# Interface mutations in a minibinder against RimP

The target was ribosome maturation factor RimP from a Clostridiales bacterium: MSERIVDKALKIIKPIVEDLGYIFVDLEYKKEFSGNVLALTIDSPEGITINDCERVSRALDEPLDKNDITNGASYNFNVSSYGLDRAFKTDYDFNKHIGKLCDIKFYAPFKGKKLIIAKLLEFDKDNINVEYNNENLQIERKLISNISAHIEF

The starting design was an 89-residue minibinder: SYSVPDIARKLRKKFEEYLRENGLEGVKLIEELIEVMREFIKWFYRNPEAKAVLYKPVKKTPKRQTYIEPAPKEMKEAAREVLKEYENQ

A model of the two together, with the target as the first chain:
């Protein structure tokens, strides 16, 4: 069976990102209004700057030019940092935010609220444990429609 | 061309006028402007058209256009500067 474009790109991109000392977070190939987009997300413990994204993008120029991942189709290549509003999907997302405030949205009101701001303490596959209003709460993940970092200035 | 601080500053001014017209002043006005800046950052990451305005082009070939976007630190710094400028007017 033919390999997906994202899988071909992953084999090229992930090793280069990691060899530069950055964390590979996510790679997607998707159709947007403006055309096909290969979207790379990177991270680091110190935080990513625009210069880091540029460094990664330049390291990938020649490998992506030499490897025709799209069989001739054109595409946009976006190199992005770990976003401030990124929804938590993977263990990496949750681990990164242990001890930090998160915005938690529910499918239906939880204790009378559809949105809470709470400190993430622990998680597993079925539940999260949070500190909310100075109390520890266990919340089933199936009740959560979205969880993301609480943006602070 | 547009910059993140310029767009954030324009947004802050428009919402400040709106909030004052609706009776907000002092600490409550500041609290709402902070929330406006938080929503501006969320809007930026959720809206491809906003990203297209603010992305930095790096490379263009017939097959691939490469873009990078402002990082979280730079987005937060822009918001802080706009809020600080408000406090000094």
């Amino acid at each position: 069976m033919s390999e997906r474009i994202v899988d071909k790109a992953l084999k090229i991109i992930k090793p280069i990102v990691e060899d530069l000392g950055y964390i590979f977070v996510d790679l997607e190939y998707k159709k947007e209004f403006s055309g096909n987009v290969l979207a790379l997300t990177i991270d680091s413990p110190e935080g990513i700057t625009i210069n880091d994204c540029e460094r990664v993008s330049r390291a990938l120029d020649e490998p992506l030019d030499k490897n025709d991942i799209t069989n001739g189709a054109s595409y946009n290549f976006n190199v992005s940092s770990y976003g401030l509003d990124r929804a938590f999907k993977t263990d990496y997302d949750f681990n990164k935010h242990i001890g930090k405030l998160c915005d938690i949205k529910f499918y239906a009101p939880f204790k009378g609220k559809k949105l809470i701001i709470a400190k993430l303490l622990e998680f597993d596959k079925d539940n999260i444990n949070v500190e909310y209003n100075n109390e520890n709460l266990q919340i089933e993940r199936k009740l959560i429609s979205n969880i993301s970092a609480h943006i602070e200035f | 061309s547009y910059s993140v601080p310029d767009i954030a500053r324009k947004l802050r001014k428009k919402f400040e006028e709106y909030l004052r017209e609706n009776g907000l002043e002092g600490v409550k006005l500041i609290e709402e402007l902070i929330e406006v800046m938080r929503e501006f950052i969320k809007w930026f990451y959720r809206n491809p058209e906003a990203k297209a305005v603010l992305y930095k082009p790096v490379k263009k070939t017939p097959k691939r256009q490469t873009y990078i976007e402002p990082a979280p630190k730079e987005m937060k710094e822009a918001a802080r500067e706009v809020l600080k400028e408000y406090e000094n007017q």

The site had two main parts. Binder residues 63 to 67 paired with the RimP strand spanning Tyr75 to Val79, beside an acidic target helix. The binder's second and fourth helices gathered around RimP Leu84 and the terminal Phe153. Below, residues belong to the binder unless assigned to RimP or the target.

All structures and binding changes were computed predictions, unconfirmed by measurement.

## 1. Ile41 to Phe

Ile41, in the second helix, rested against RimP Leu84, Ile151 and Phe153. Its mutation to Phe was computed to be unfavorable relative to the starting design. No reliable binding arrangement emerged, possibly because the rigid ring fitted poorly among these hydrophobic groups.

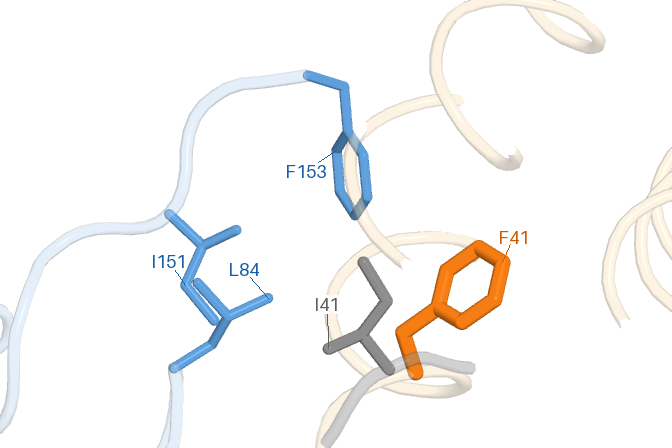
Ile41 to Phe is shown with the old side chain in gray, the new in orange, and RimP Leu84, Ile151 and Phe153 in blue. The close-ups each come from a single predicted structure, whose polar contacts are dashed; the text counts only contacts that most of the models share.

## 2. Lys42 to Asn, Tyr55 to Asp, Glu74 to Trp

Lys42 formed a salt bridge with RimP Asp103, Tyr55 touched target Asn78, and Glu74 hydrogen-bonded to the backbone of target Ile50. Together, the mutations were computed to be unfavorable. The variant's placement was uncertain, and the loss of any of these interactions could have contributed.

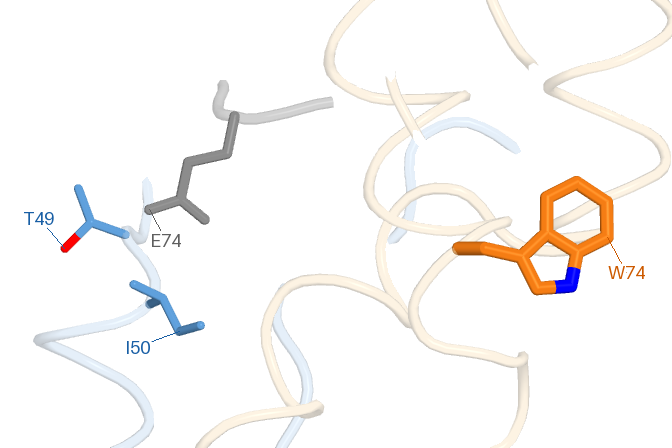
Glu74 to Trp is overlaid on the earlier pose beside RimP Thr49 and Ile50.

## 3. Pro48 to Thr

Pro48, in the third helix, only grazed RimP Glu32. Threonine here was computed to be unfavorable and left the complex poorly defined. So faint a contact did not explain the result, although proline's rigidity may have helped to shape the helix.

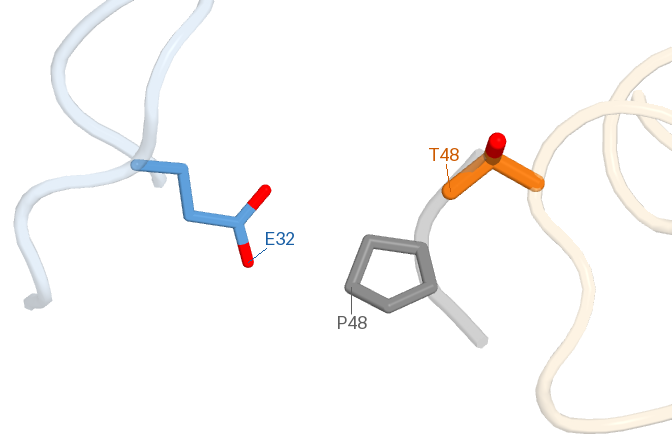
Pro48 to Thr is shown with RimP Glu32.

## 4. Pro48 to Asn, Ala71 to Val, Ala79 to Leu

Pro48 lay near RimP Glu32, loop residue Ala71 met target Thr49, and Ala79 in the fourth helix met target Phe153. This variant was computed to be unfavorable, with no dependable pose. Enlarging the alanines may have caused crowding, but the loss of proline could have sufficed.

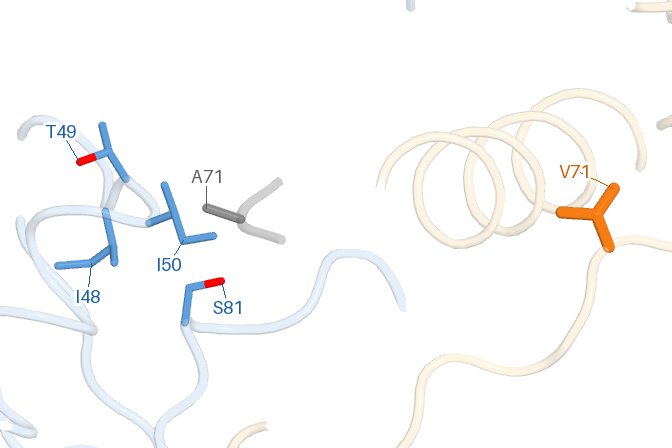
Ala71 to Val is overlaid on the earlier pose with RimP Ile48, Thr49, Ile50 and Ser81.

## 5. Arg64 to Asn, Glu69 to Ile, Pro72 to Arg

Strand residue Arg64 formed salt bridges with RimP Asp61 and Asp65 and lay against target Leu64, Tyr75 and Phe77. Glu69 hydrogen-bonded to target Ser80, and Pro72 touched target Ser81 and Leu84. Replacing all three was computed to be unfavorable. New contacts were unclear, but short, neutral asparagine was unlikely to match arginine against the acidic helix.

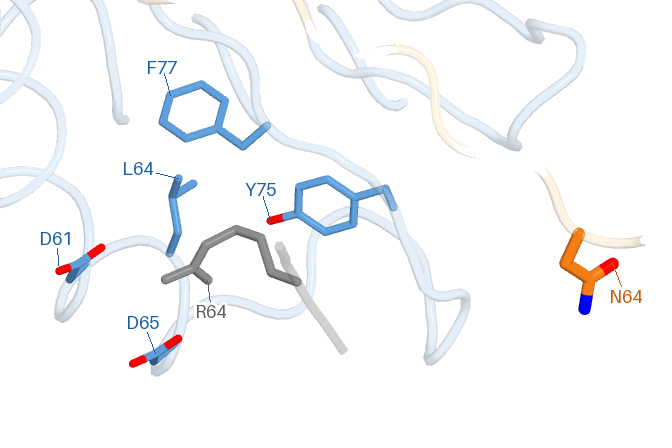
Arg64 to Asn is overlaid on the earlier pose among RimP Asp61, Leu64, Asp65, Tyr75 and Phe77.

## 6. Arg38 to Trp

From the second helix, Arg38 hydrogen-bonded to the backbone of RimP Ile151 and leaned on target Ile151 and Phe153. Tryptophan was computed to be unfavorable and gave no trustworthy pose. Its bulky ring probably could not reproduce arginine's flexible stem and hydrogen-bonding tip.

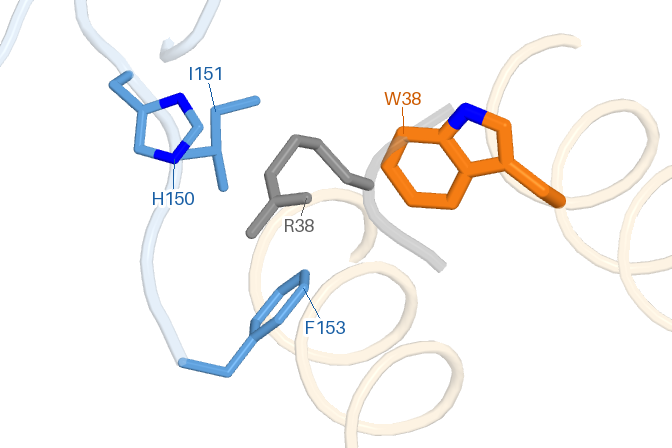
Arg38 to Trp is overlaid on the earlier pose near RimP His150, Ile151 and Phe153.

## 7. Tyr67 to Thr, Ala71 to Tyr, Lys76 to Arg

Tyr67 covered RimP Asn76 while its backbone paired with target Phe77 and Val79. Ala71 touched target Thr49, and Lys76 reached target Leu84 and the Glu152 backbone. The combination was computed to be unfavorable. Without a credible complex, lost aromatic packing at position 67 could not be distinguished from added bulk elsewhere.

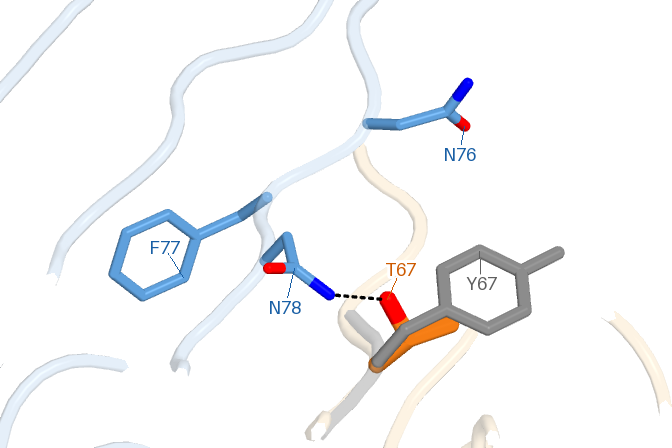
Tyr67 to Thr is shown with RimP Asn76, Phe77 and Asn78.

## 8. Tyr45 to Arg, Tyr67 to Asp, Ala71 to Val

Tyr45 lay across RimP Gly83, Leu84 and Asp85, Tyr67 paired with the target strand, and Ala71 adjoined target Thr49. These mutations were computed to be unfavorable, leaving the binding geometry unsettled. Removing two aromatic surfaces may have mattered, as may aspartate's low preference for strands.

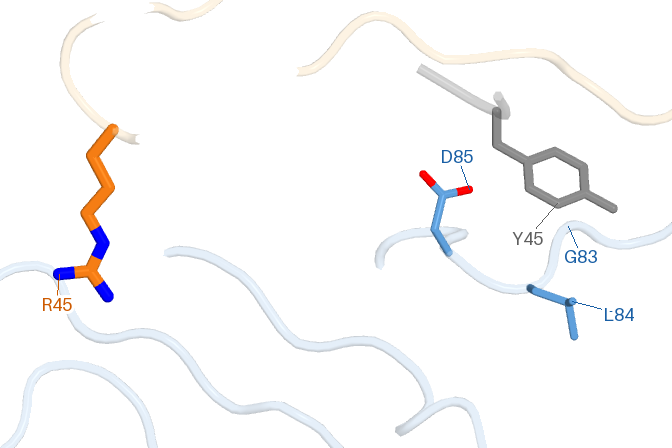
Tyr45 to Arg is overlaid on the earlier pose beside RimP Gly83, Leu84 and Asp85.

## 9. Arg38 to His, Arg46 to Tyr, Glu69 to Asp

Arg38 held the RimP tail, Arg46 formed a salt bridge with target Asp85, and Glu69 hydrogen-bonded to target Ser80. Their joint replacement was computed to be unfavorable. No firm contacts could be assigned, but tyrosine removed a charge, and the shorter histidine and aspartate may have fallen short of their partners.

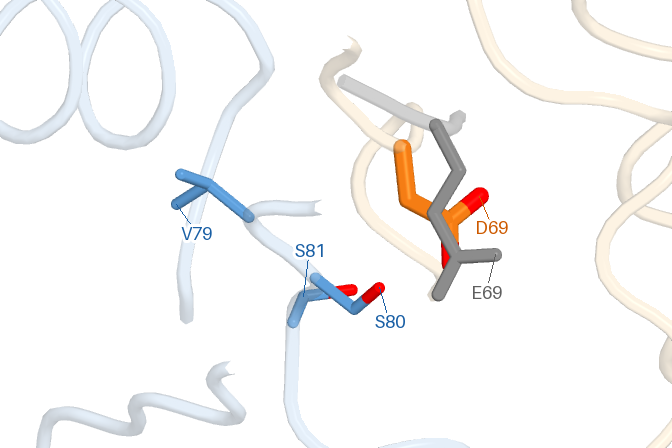
Glu69 to Asp is shown with RimP Val79, Ser80 and Ser81.

## 10. Arg46 to His, Tyr55 to His, Thr66 to Trp

Arg46 paired with RimP Asp85 but also sat near the like charge of target Lys105. Tyr55 touched target Asn78, and Thr66 met target Phe77. The variant was computed to be unfavorable, so the starting design remained the running best. The pose was indeterminate, perhaps through a lost salt bridge or crowding at the paired strands.

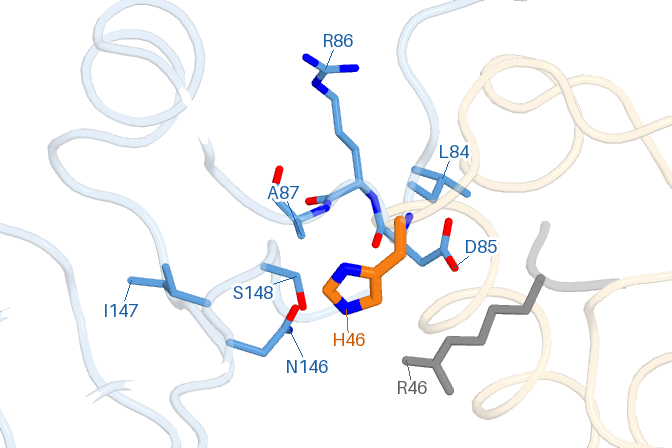
Arg46 to His is overlaid on the earlier pose with RimP Leu84, Asp85, Arg86, Ala87, Asn146, Ile147 and Ser148.

## 11. Ile68 to Ala

Ile68, at the end of the pairing strand, pressed against RimP helix residues Ile50, Cys53 and Glu54. Shortening it to Ala was computed to be strongly favorable, and this variant became the running best.

Ala68 kept target Cys53 and Glu54 but released target Ile50, which Tyr2 and Pro70 now touched. Ala71 gained target Ile48, and Arg46 no longer sat near target Lys105. Tyr45 lost target Gly83, and Pro72 lost target Ser81. The smaller side chain may have let neighboring segments settle better in this background.

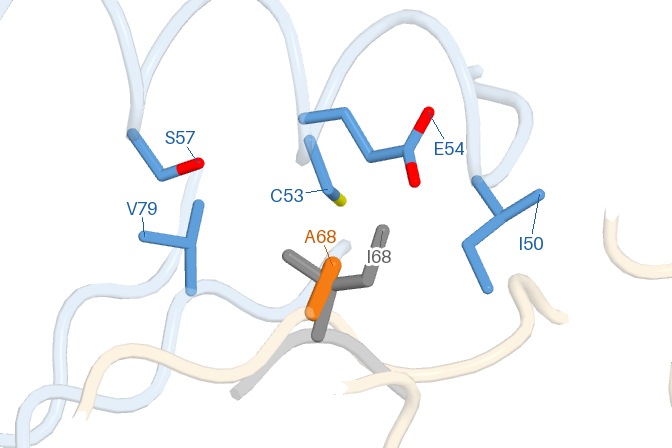
Ile68 to Ala is shown with RimP Ile50, Cys53, Glu54, Ser57 and Val79.

## 12. Gln65 to Arg, Tyr67 to Val, Ala71 to Pro

In the new running best, Gln65 and Tyr67 made backbone hydrogen bonds to the RimP strand, and Ala71 touched target Ile48 and Thr49. Mutating them was computed to be strongly unfavorable, and no convincing pose remained. Proline may have distorted the loop, or the tyrosine ring may have been needed for packing.

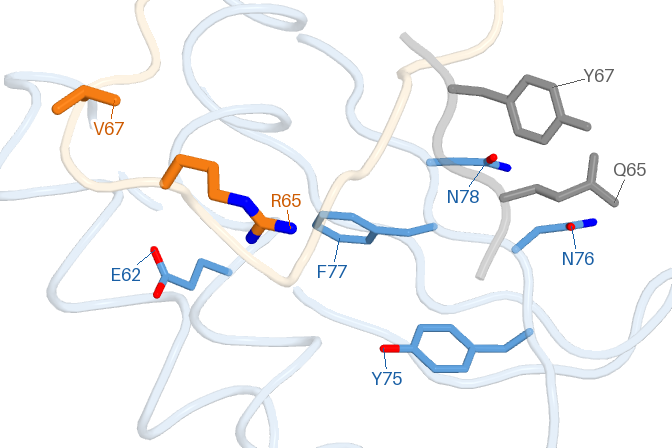
Gln65 to Arg and Tyr67 to Val are overlaid on the earlier pose with RimP Glu62, Tyr75, Asn76, Phe77 and Asn78.

## 13. Ala68 to Trp

Ala68 sat against RimP Cys53 and Glu54. Tryptophan in its place was computed to be strongly unfavorable. The binder could not be placed reliably, suggesting that a space able to hold alanine or isoleucine was too small for an indole ring.

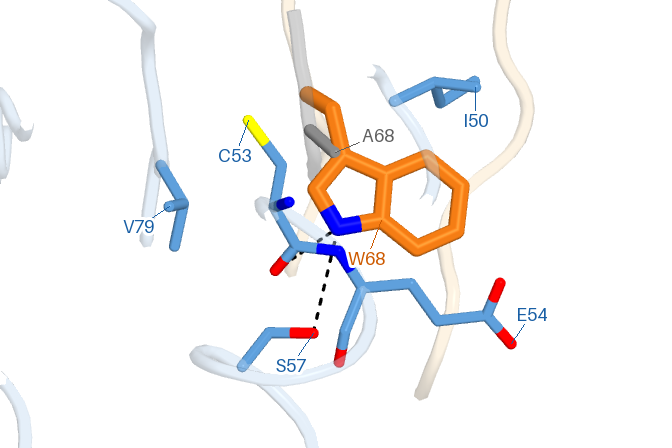
Ala68 to Trp is shown with RimP Ile50, Cys53, Glu54, Ser57 and Val79.

## 14. Ala71 to Tyr

Ala71 nestled against the RimP loop at Ile48 and Thr49. On its own, the mutation to Tyr was computed to be strongly unfavorable, with no well-defined complex. Crowding was a plausible cause, consistent with every earlier variant that had enlarged this residue.

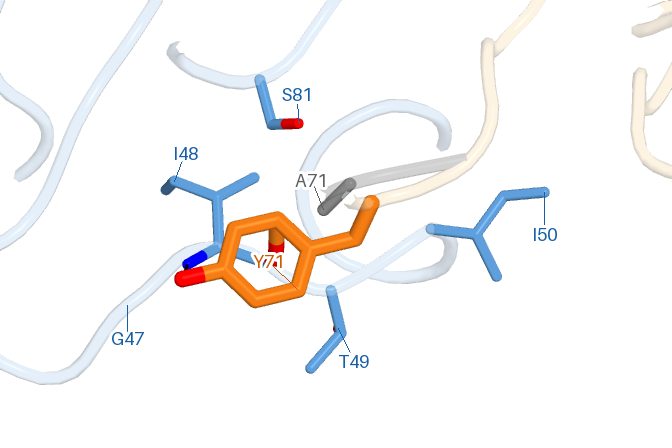
Ala71 to Tyr is shown with RimP Gly47, Ile48, Thr49, Ile50 and Ser81.

## 15. Met37 to Phe, Gln65 to Arg, Ala68 to Ile

Met37 touched RimP Phe153, the Gln65 backbone paired with target Tyr75 and Phe77, and Ala68 met target Cys53 and Glu54. The set, which restored the original Ile68, was computed to be strongly favorable and became the running best.

Phe37 kept the contact with target Phe153, Arg65 preserved the strand pairing, and Ile68 regained target Ile50. Lys76 gained a hydrogen bond to the target Glu152 backbone, whereas Lys56 lost target Ile50 and Glu54, and Glu69 lost a backbone bond to target Val79.

Phe37 may have improved packing through ring-to-ring contact, and Arg65 may have complemented the acidic surface, although it formed no salt bridge. Neither was tested alone. The result also indicated that a small residue at position 68 was not required.

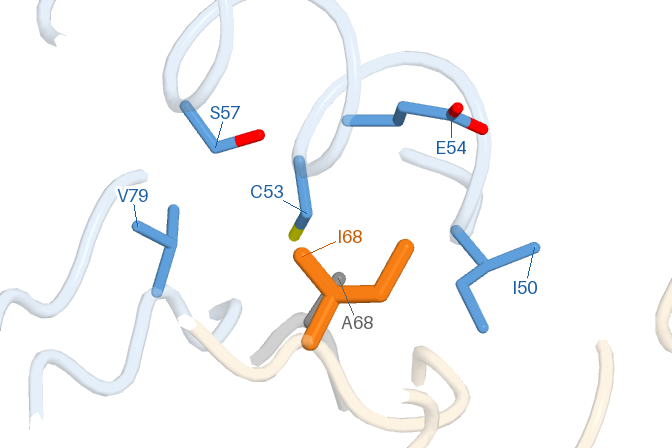
Ala68 to Ile is shown with RimP Ile50, Cys53, Glu54, Ser57 and Val79.

## 16. Ser1 to Gly, Tyr67 to Thr, Lys84 to Glu

Ser1 and Lys84 had no persistent contact with RimP, while Tyr67 lay over target Asn76 within the paired strands. The variant was computed to be strongly unfavorable and was not carried forward.

Thr67 retained the backbone pairing and added a hydrogen bond to target Asn78, but lost target Asn76. The binder shifted, separating Tyr55 from target Asn78 and Lys76 from target Leu84 and Glu152. The tyrosine ring may have steadied the orientation, though the other mutations could have contributed.

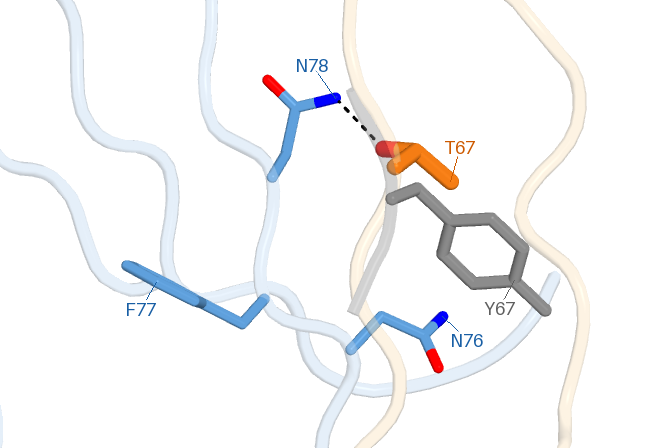
Tyr67 to Thr is shown beside RimP Asn76, Phe77 and Asn78.

## The resulting design and the preferences of RimP

The best design overall was variant 15: SYSVPDIARKLRKKFEEYLRENGLEGVKLIEELIEVFREFIKWFYRNPEAKAVLYKPVKKTPKRRTYIEPAPKEMKEAAREVLKEYENQ

It differed from the start only by Met37 to Phe and Gln65 to Arg, a pair computed to be strongly favorable.

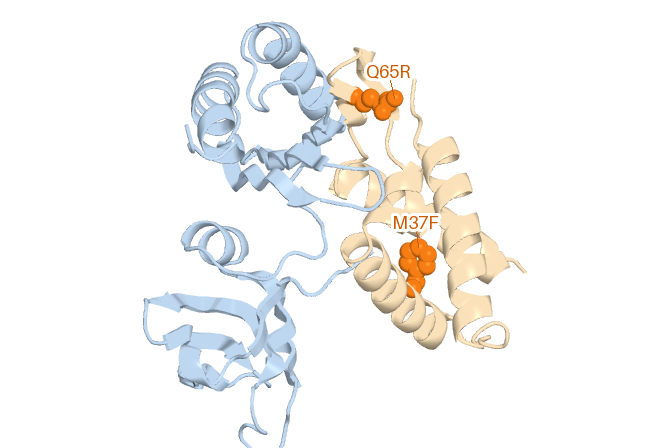
The whole complex is shown with RimP in pale blue, the binder in pale orange, and side chains that differ from the start as orange spheres.

The predictions favored a binder strand paired with RimP Tyr75 to Val79, with positively charged Lys59, Lys63 and Arg64 facing the target's aspartates. Arg65 was favored in combination with Phe37, which joined Arg38, Ile41 and Ala79 around target Phe153. Lys42 and Arg46 supplied salt bridges to target Asp103 and Asp85, respectively.

Single mutations supported a long hydrogen-bond donor at position 38, an aliphatic side chain at 41, proline at 48 and a small residue at 71. Position 68 accepted alanine or isoleucine, depending on the background. Every variant lacking Tyr67 fared worse, although each carried other mutations. The predictions therefore favored keeping that ring and avoiding large aromatic side chains at positions 38, 41, 68 and 71.